The target was a DUF1488 domain-containing protein from Burkholderiaceae.

Target sequence: MTSKLSIHAAISADRASVSFVAFSREQAIQCNITRKALEQYFWAPVGASDERLLKALSDGYERISARVHRKFLAHPSTSIYLDVIDFSS

Starting nanobody, numbered sequentially along the chain: QVQLVESGGGLVQAGGSLRLSCAASGRTFSISAVGWYRQAPGKQRELVAAIWSNGLTGYGDFVKGRFTISRGNAKNTVYLQMNSLSVEDTAVYYCAAMDSSDENTAVIRKRDMDYWGQGTQVTVSS

All structures and binding effects described here were computed, not measured.

The first mutant had isoleucine in place of Ala50, which grazed target Phe23 and Ala28 from CDR2, and serine in place of Ala106, whose backbone in CDR3 hydrogen-bonded to that of target Gln30. Under these swaps, predicted affinity went down, and the starting design remained the reference. Neither side chain found a new partner, and the binder's framework Leu47 lost its packing against target Gln27 and Ala28, which may explain the cost.

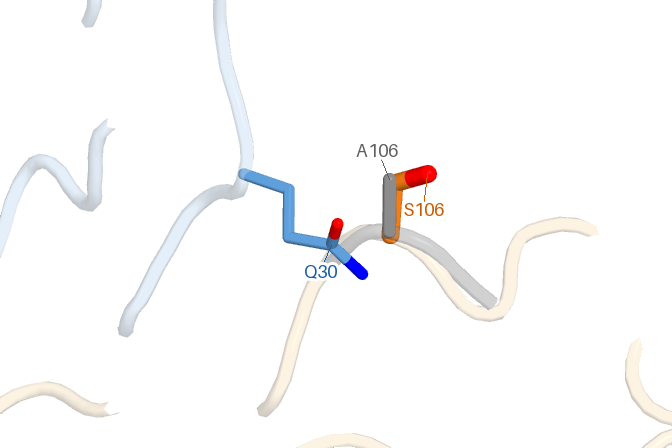
Serine in place of Ala106 beside target Gln30, with the old side chain gray, the new one orange and the target blue. These views use one predicted model apiece and draw its polar contacts as dashes; the text counts only contacts that most of the models share.

Next came valine in place of Thr105, a CDR3 residue brushing target Gln30, and proline in place of neighboring Ala106. The pair was predicted to be unfavorable. Proline kept the backbone bond and lay against target Gln30, Thr78 and Ser79, but binder Glu103 and Asn104 lost their hydrogen bonds to target Ser77 and Pro76. A stiffer loop may have fitted less well.

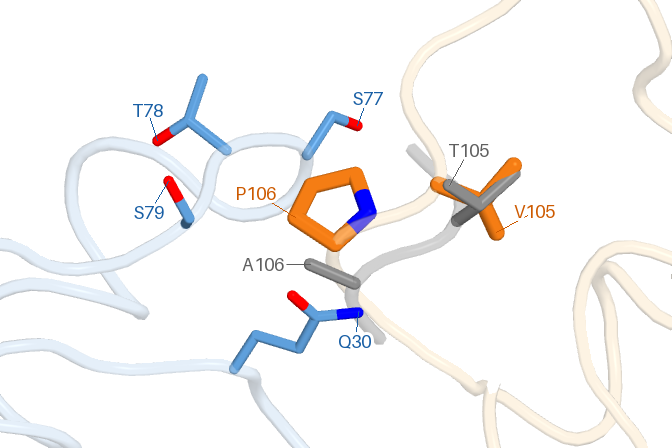
Proline in place of Ala106 and valine in place of Thr105, with target Gln30, Thr78 and Ser79.

Asparagine in place of Ala106 was combined with valine in place of Ile108, at CDR3 positions whose backbones paired with target Gln30 and Ala28. With these swaps, the modelled binder gripped better and became the reference. Both backbone bonds survived, and Asn106 added side-chain hydrogen bonds to target Gln30 and Ser79. That extra reach plausibly helped, though the valine's share could not be separated.

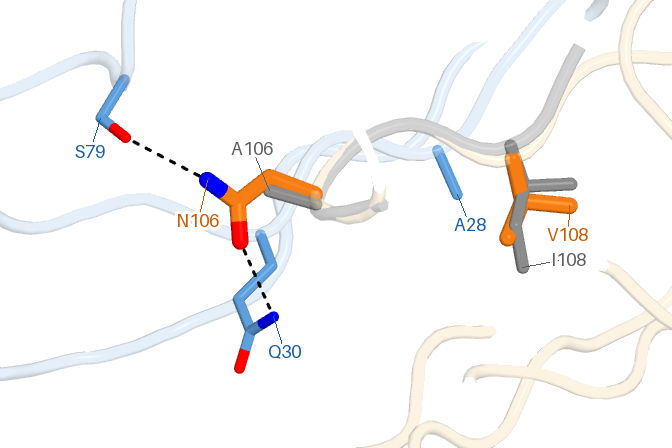
Asparagine in place of Ala106 and valine in place of Ile108, with target Ala28, Gln30 and Ser79.

Isoleucine in place of that Asn106 came with tyrosine in place of Val107, which rested on target Ile29 and Phe72. When both were applied, predicted binding fell sharply. Ile106 traded the side-chain hydrogen bonds for packing on target Thr78 and Ser79, Tyr107 kept valine's partners, and binder Asn104 let go of target Pro76. The aromatic ring may have been too bulky for that hydrophobic patch.

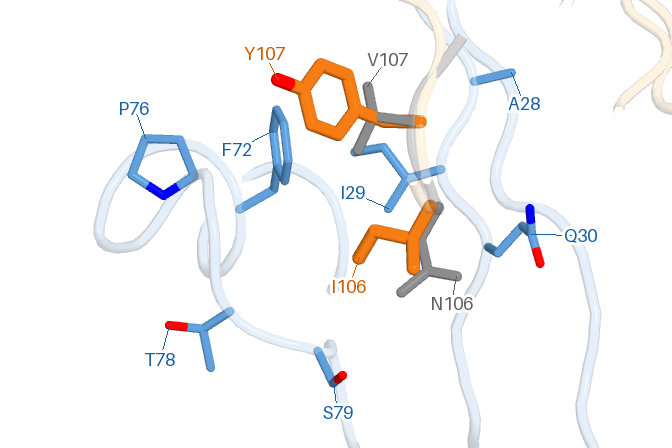
Isoleucine in place of Asn106 and tyrosine in place of Val107, with target Ile29, Phe72, Thr78 and Ser79.

Another mutant put alanine back in place of Asn106 and leucine in place of Val108, the backbone partners of target Gln30 and Ala28. Against the reference, the computed outcome was a loss. The backbone pairing held, but alanine could not supply the side-chain bonds to target Gln30 and Ser79, and leucine apparently offered nothing in return.

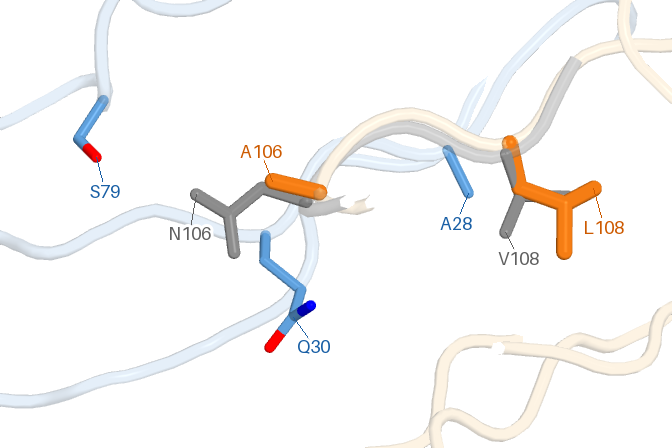
Alanine in place of Asn106 and leucine in place of Val108, with target Ala28, Gln30 and Ser79.

In CDR2, tryptophan went in place of Leu56, which lay across target His8, Ala9, Ser19 and Gln30, and aspartate in place of Gly58, which skimmed target Val21 and Phe23. Under these swaps, predicted affinity dropped steeply, and the binder could not be placed reliably. Forcing a charged side chain against hydrophobic residues, where glycine had needed no room, was a plausible cause.

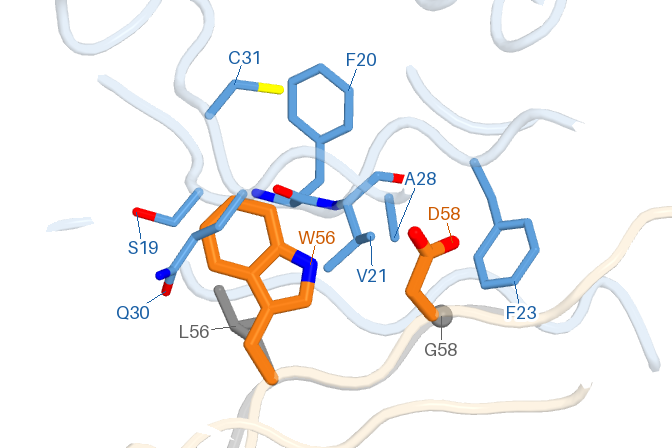
Tryptophan in place of Leu56 and aspartate in place of Gly58, overlaid on the reference pose near target Ser19, Val21 and Phe23.

Leucine in place of Asn54 changed a CDR2 residue that hydrogen-bonded to target Gln30. The prediction was essentially no effect, and the reference stood. Leu54 made no lasting contact, while binder Leu56 picked up target Phe20 and Val21. Either the hydrogen bond was worth little or the added packing offset its removal.

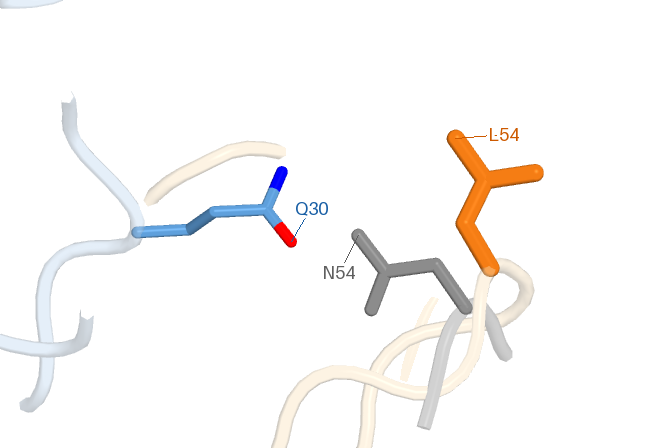
Leucine in place of Asn54, with target Gln30.

Isoleucine in place of Gly58, close to target Val21 and Phe23, was paired with glutamine in place of Asn106, which bonded to target Gln30 and Ser79. This binder was predicted to grip far worse, with no dependable bound arrangement. Crowding at position 58 would fit the aspartate result, although the longer amide at 106 could also have contributed.

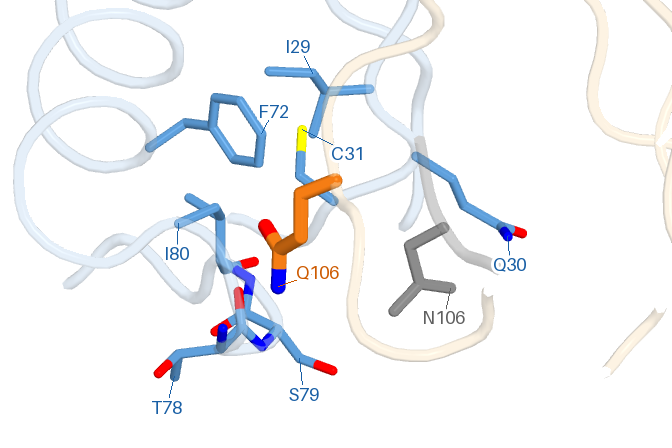
Glutamine in place of Asn106, overlaid on the reference pose near target Gln30, Thr78 and Ser79.

In CDR3, arginine in place of Ser101, which had no stable target contact, accompanied glycine in place of Asn106. With both applied, computed binding went down. Arg101 found no partner, and Gly106 kept only the backbone bond to target Gln30. Losing the side chain that reached target Ser79, and perhaps loosening the loop, seemed the likelier explanation.

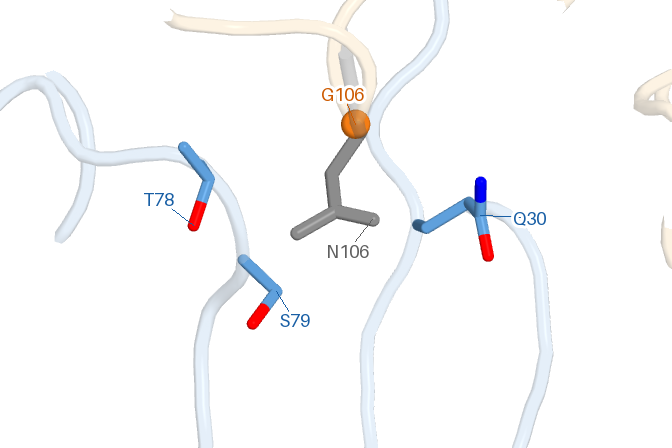
Glycine in place of Asn106, with target Gln30, Thr78 and Ser79.

Valine in place of Asn106 and leucine in place of Val108 again altered the stretch paired with target Gln30 and Ala28. Relative to the reference, the predicted result was a loss. Val106 touched target Thr78 but not Ser79, and binder Thr57 lost a hydrogen bond to target His8. Valine may have been too short, though Leu108 was also common to this and an earlier setback.

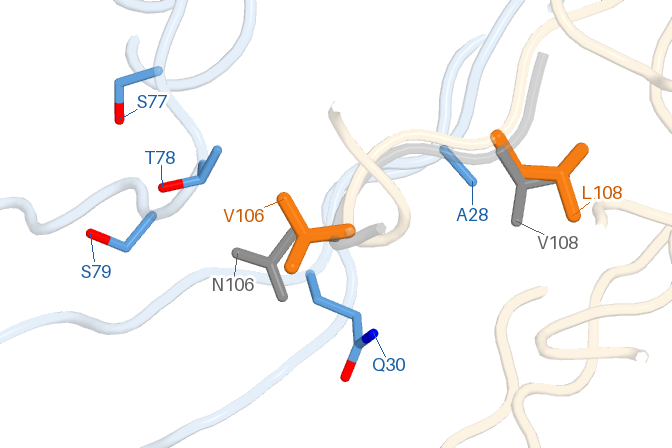
Valine in place of Asn106 and leucine in place of Val108, with target Ala28, Gln30 and Thr78.

Asparagine in place of Trp52 removed a CDR2 ring that covered target Val21, Ala28 and Gln30. Under this single swap, predicted affinity plunged, and no trustworthy complex emerged. A small polar amide presumably could not replace the indole's broad nonpolar face against the target's strands.

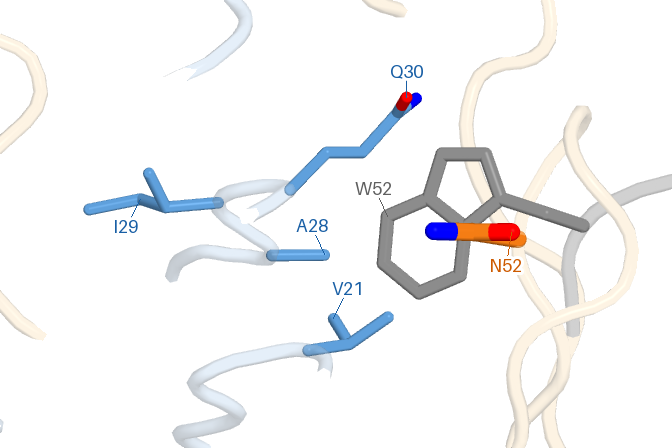
Asparagine in place of Trp52, with target Val21, Ala28 and Gln30.

Asparagine in place of Ser53 in CDR2 came with serine in place of Asp102 in CDR3; neither original residue steadily touched the target. The combination was predicted to be favorable and became the reference. The new residues also stayed off the target, and the only added contact was binder Leu56 against target Phe20. The contacts did not really explain this gain.

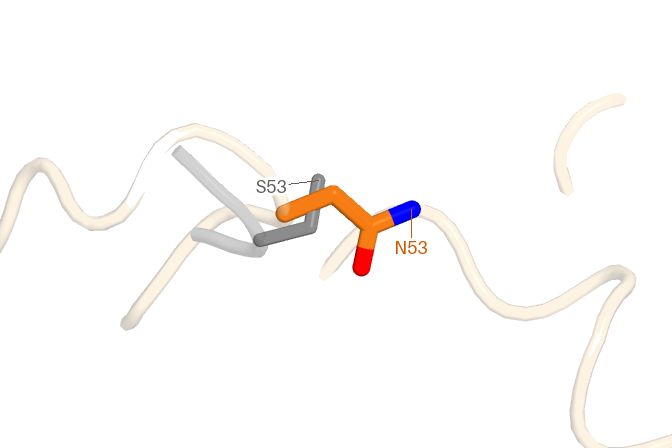
Asparagine in place of Ser53, with no target residue near enough to draw.

Isoleucine in place of Asn106 was then tried alone, removing the amide that bonded to target Gln30 and Ser79. The modelled binder gripped about the same, so asparagine stayed. Ile106 kept the backbone bond and nestled against target Ile29, Thr78 and Ser79, suggesting that packing could substitute for hydrogen bonds here. It also pointed to Tyr107 as the main liability in the earlier pairing.

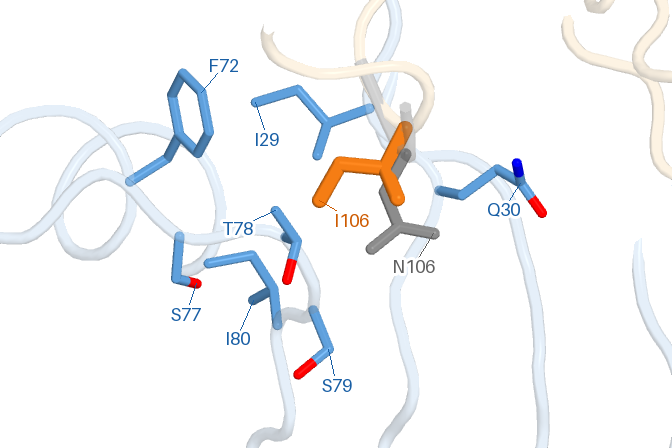
Isoleucine in place of Asn106, with target Ile29, Gln30, Thr78 and Ser79.

Tryptophan in place of Leu56, which now spanned target His8, Ala9 and Ser19 through Val21, was joined by arginine in place of Tyr59, which lightly touched target Ser6 and Phe23. When these were applied, predicted binding stayed flat, and neither was kept. Trp56 extended to target Ala10 and Arg59 leaned on target Ser6. Possibly offsetting this, binder Arg38 approached the like-charged target Arg25, and binder Asn106 lost its side-chain bond to target Gln30. The tolerance of tryptophan here implicated Asp58 in the earlier collapse.

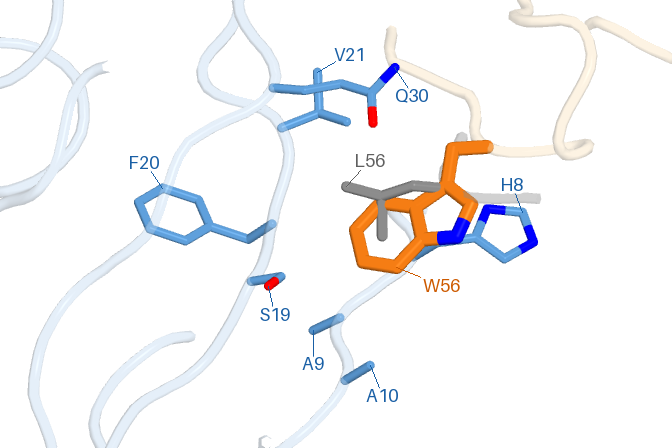
Tryptophan in place of Leu56, with target His8 through Ala10 and Ser19 through Val21.

Isoleucine in place of Gly58, beside target Val21 and Phe23, returned with tryptophan in place of Val108, the backbone partner of target Ala28. Compared with the reference, the computed outcome was a heavy loss, and the binder had no well-defined position. Bulk at either site could have held the two proteins apart.

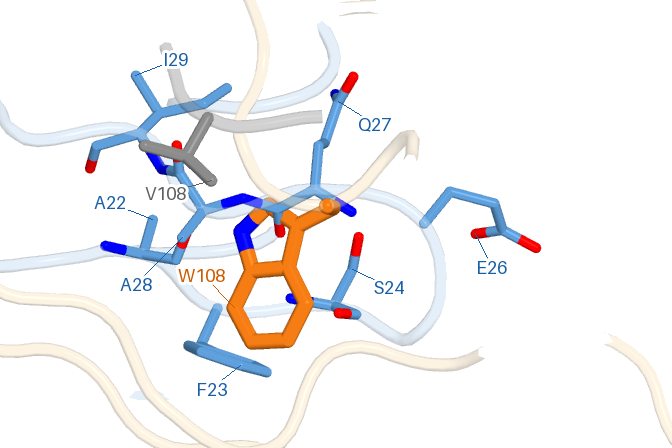
Tryptophan in place of Val108, overlaid on the reference pose near target Phe23, Gln27 and Ala28.

Glutamine in place of Trp52 revisited the ring lying over target Val21, Ala28 and Gln30. Under this swap, expected affinity fell a long way, again without a credible bound structure. The longer amide failed as asparagine had, strengthening the inference that this site needed a large hydrophobic surface.

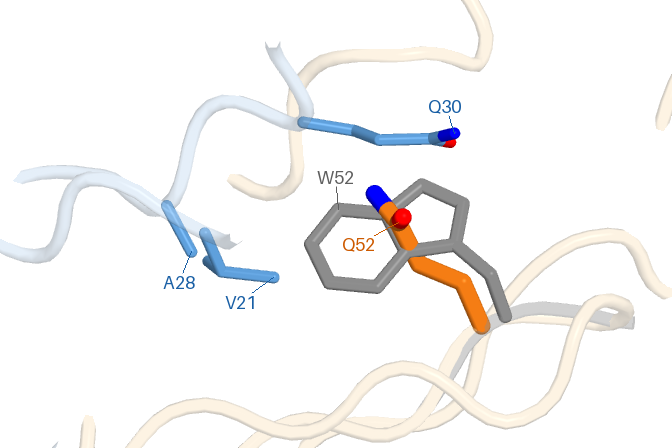
Glutamine in place of Trp52, with target Val21, Ala28 and Gln30.

In CDR3, aspartate went in place of Glu103, by now only brushing target Ser77, and histidine in place of Arg109, which lay against target Gln27 and Phe72. The prediction for this pair was unfavorable. Asp103 had no steady contact, and His109 touched target Glu26 and Gln27 but no longer Phe72. Both side chains were shorter, so lost reach was a reasonable explanation.

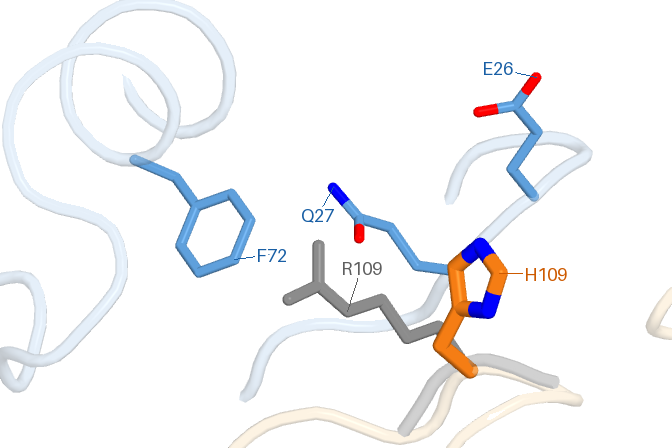
Histidine in place of Arg109, with target Glu26, Gln27 and Phe72.

Histidine in place of Thr57 altered a CDR2 residue that hydrogen-bonded to target His8 through both backbone and side chain. With this swap, the binder was predicted to grip better, and it became the reference. His57 gave up the backbone bond, but its side chain both bonded to and packed against target His8. The ring probably helped by adding contact surface while remaining a polar partner.

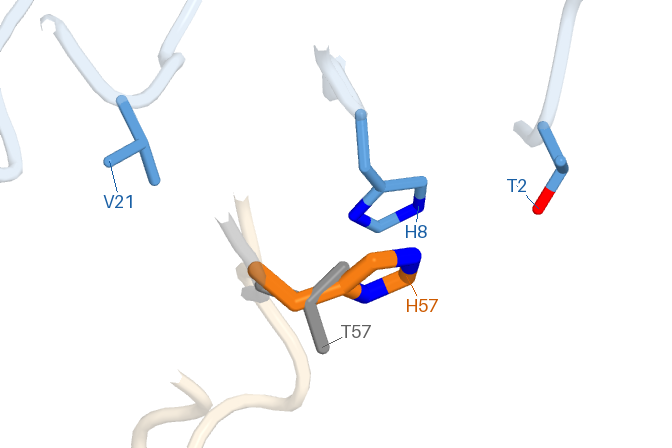
Histidine in place of Thr57, with target Thr2, His8 and Val21.

Tyrosine in place of Leu56, now resting on target Ala9 and Ser19, was combined with histidine in place of Arg109, the partner of target Gln27 and Phe72. With both applied, predicted binding went far down. Tyr56 touched target His8, Ser19 through Val21, and Gln30, but His109 again missed target Phe72, and binder Asn106 lost its side-chain bond to target Gln30. Wider contact at 56 apparently did not compensate, though neither swap was isolated.

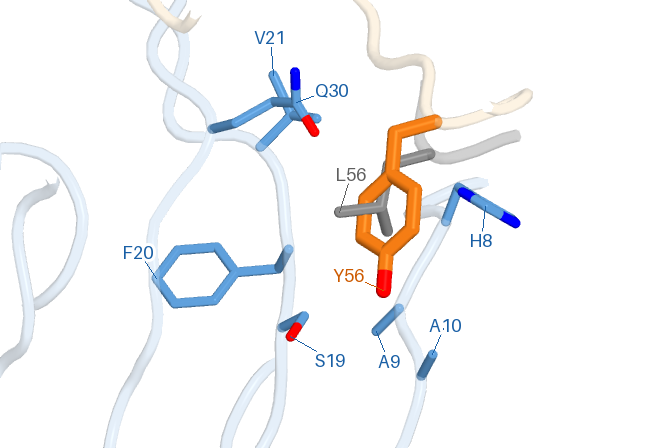
Tyrosine in place of Leu56, with target His8, Ser19, Phe20, Val21 and Gln30.

The best design carried Asn53, His57, Ser102, Asn106 and Val108. It was predicted to bind far better than the starting nanobody, with a confidently modelled interface.

Final sequence: QVQLVESGGGLVQAGGSLRLSCAASGRTFSISAVGWYRQAPGKQRELVAAIWNNGLHGYGDFVKGRFTISRGNAKNTVYLQMNSLSVEDTAVYYCAAMDSSSENTNVVRKRDMDYWGQGTQVTVSS

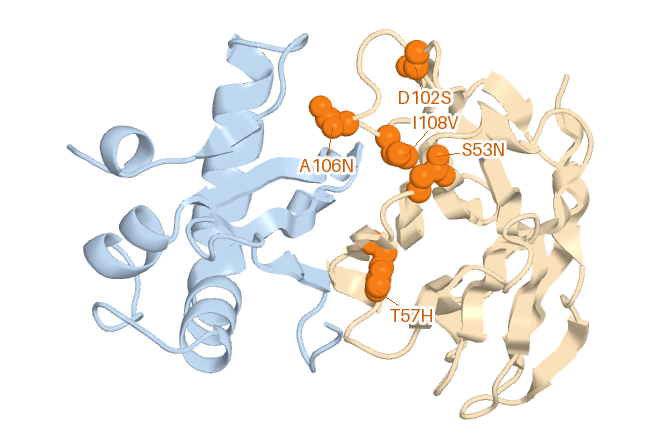
The final complex, with the target pale blue, the binder pale orange and the side chains that differ from the start as orange spheres.

Taken together, the predictions favored a binder whose CDR3 paired with the target's strand, using the backbones of positions 106 and 108 to bond to target Gln30 and Ala28. Position 106 did best with asparagine or isoleucine, which reached target Ser79 by hydrogen bonding or packing. Alongside it, the models preferred compact valines at 107 and 108, the former against target Ile29 and Phe72, and a long arginine at 109 spanning target Gln27 and Phe72.

Elsewhere, they favored the binder's broad Trp52 over target Val21, Ala28 and Gln30, a hydrophobic residue such as leucine at 56, histidine at 57 against target His8, and glycine at 58, with framework Leu47 covering target Phe23, Gln27 and Ala28. They argued most directly against small polar residues at 52. On the less certain evidence of paired swaps, they also discouraged adding a side chain at 58, placing large aromatics at 107 or 108, and shortening 106 or 109.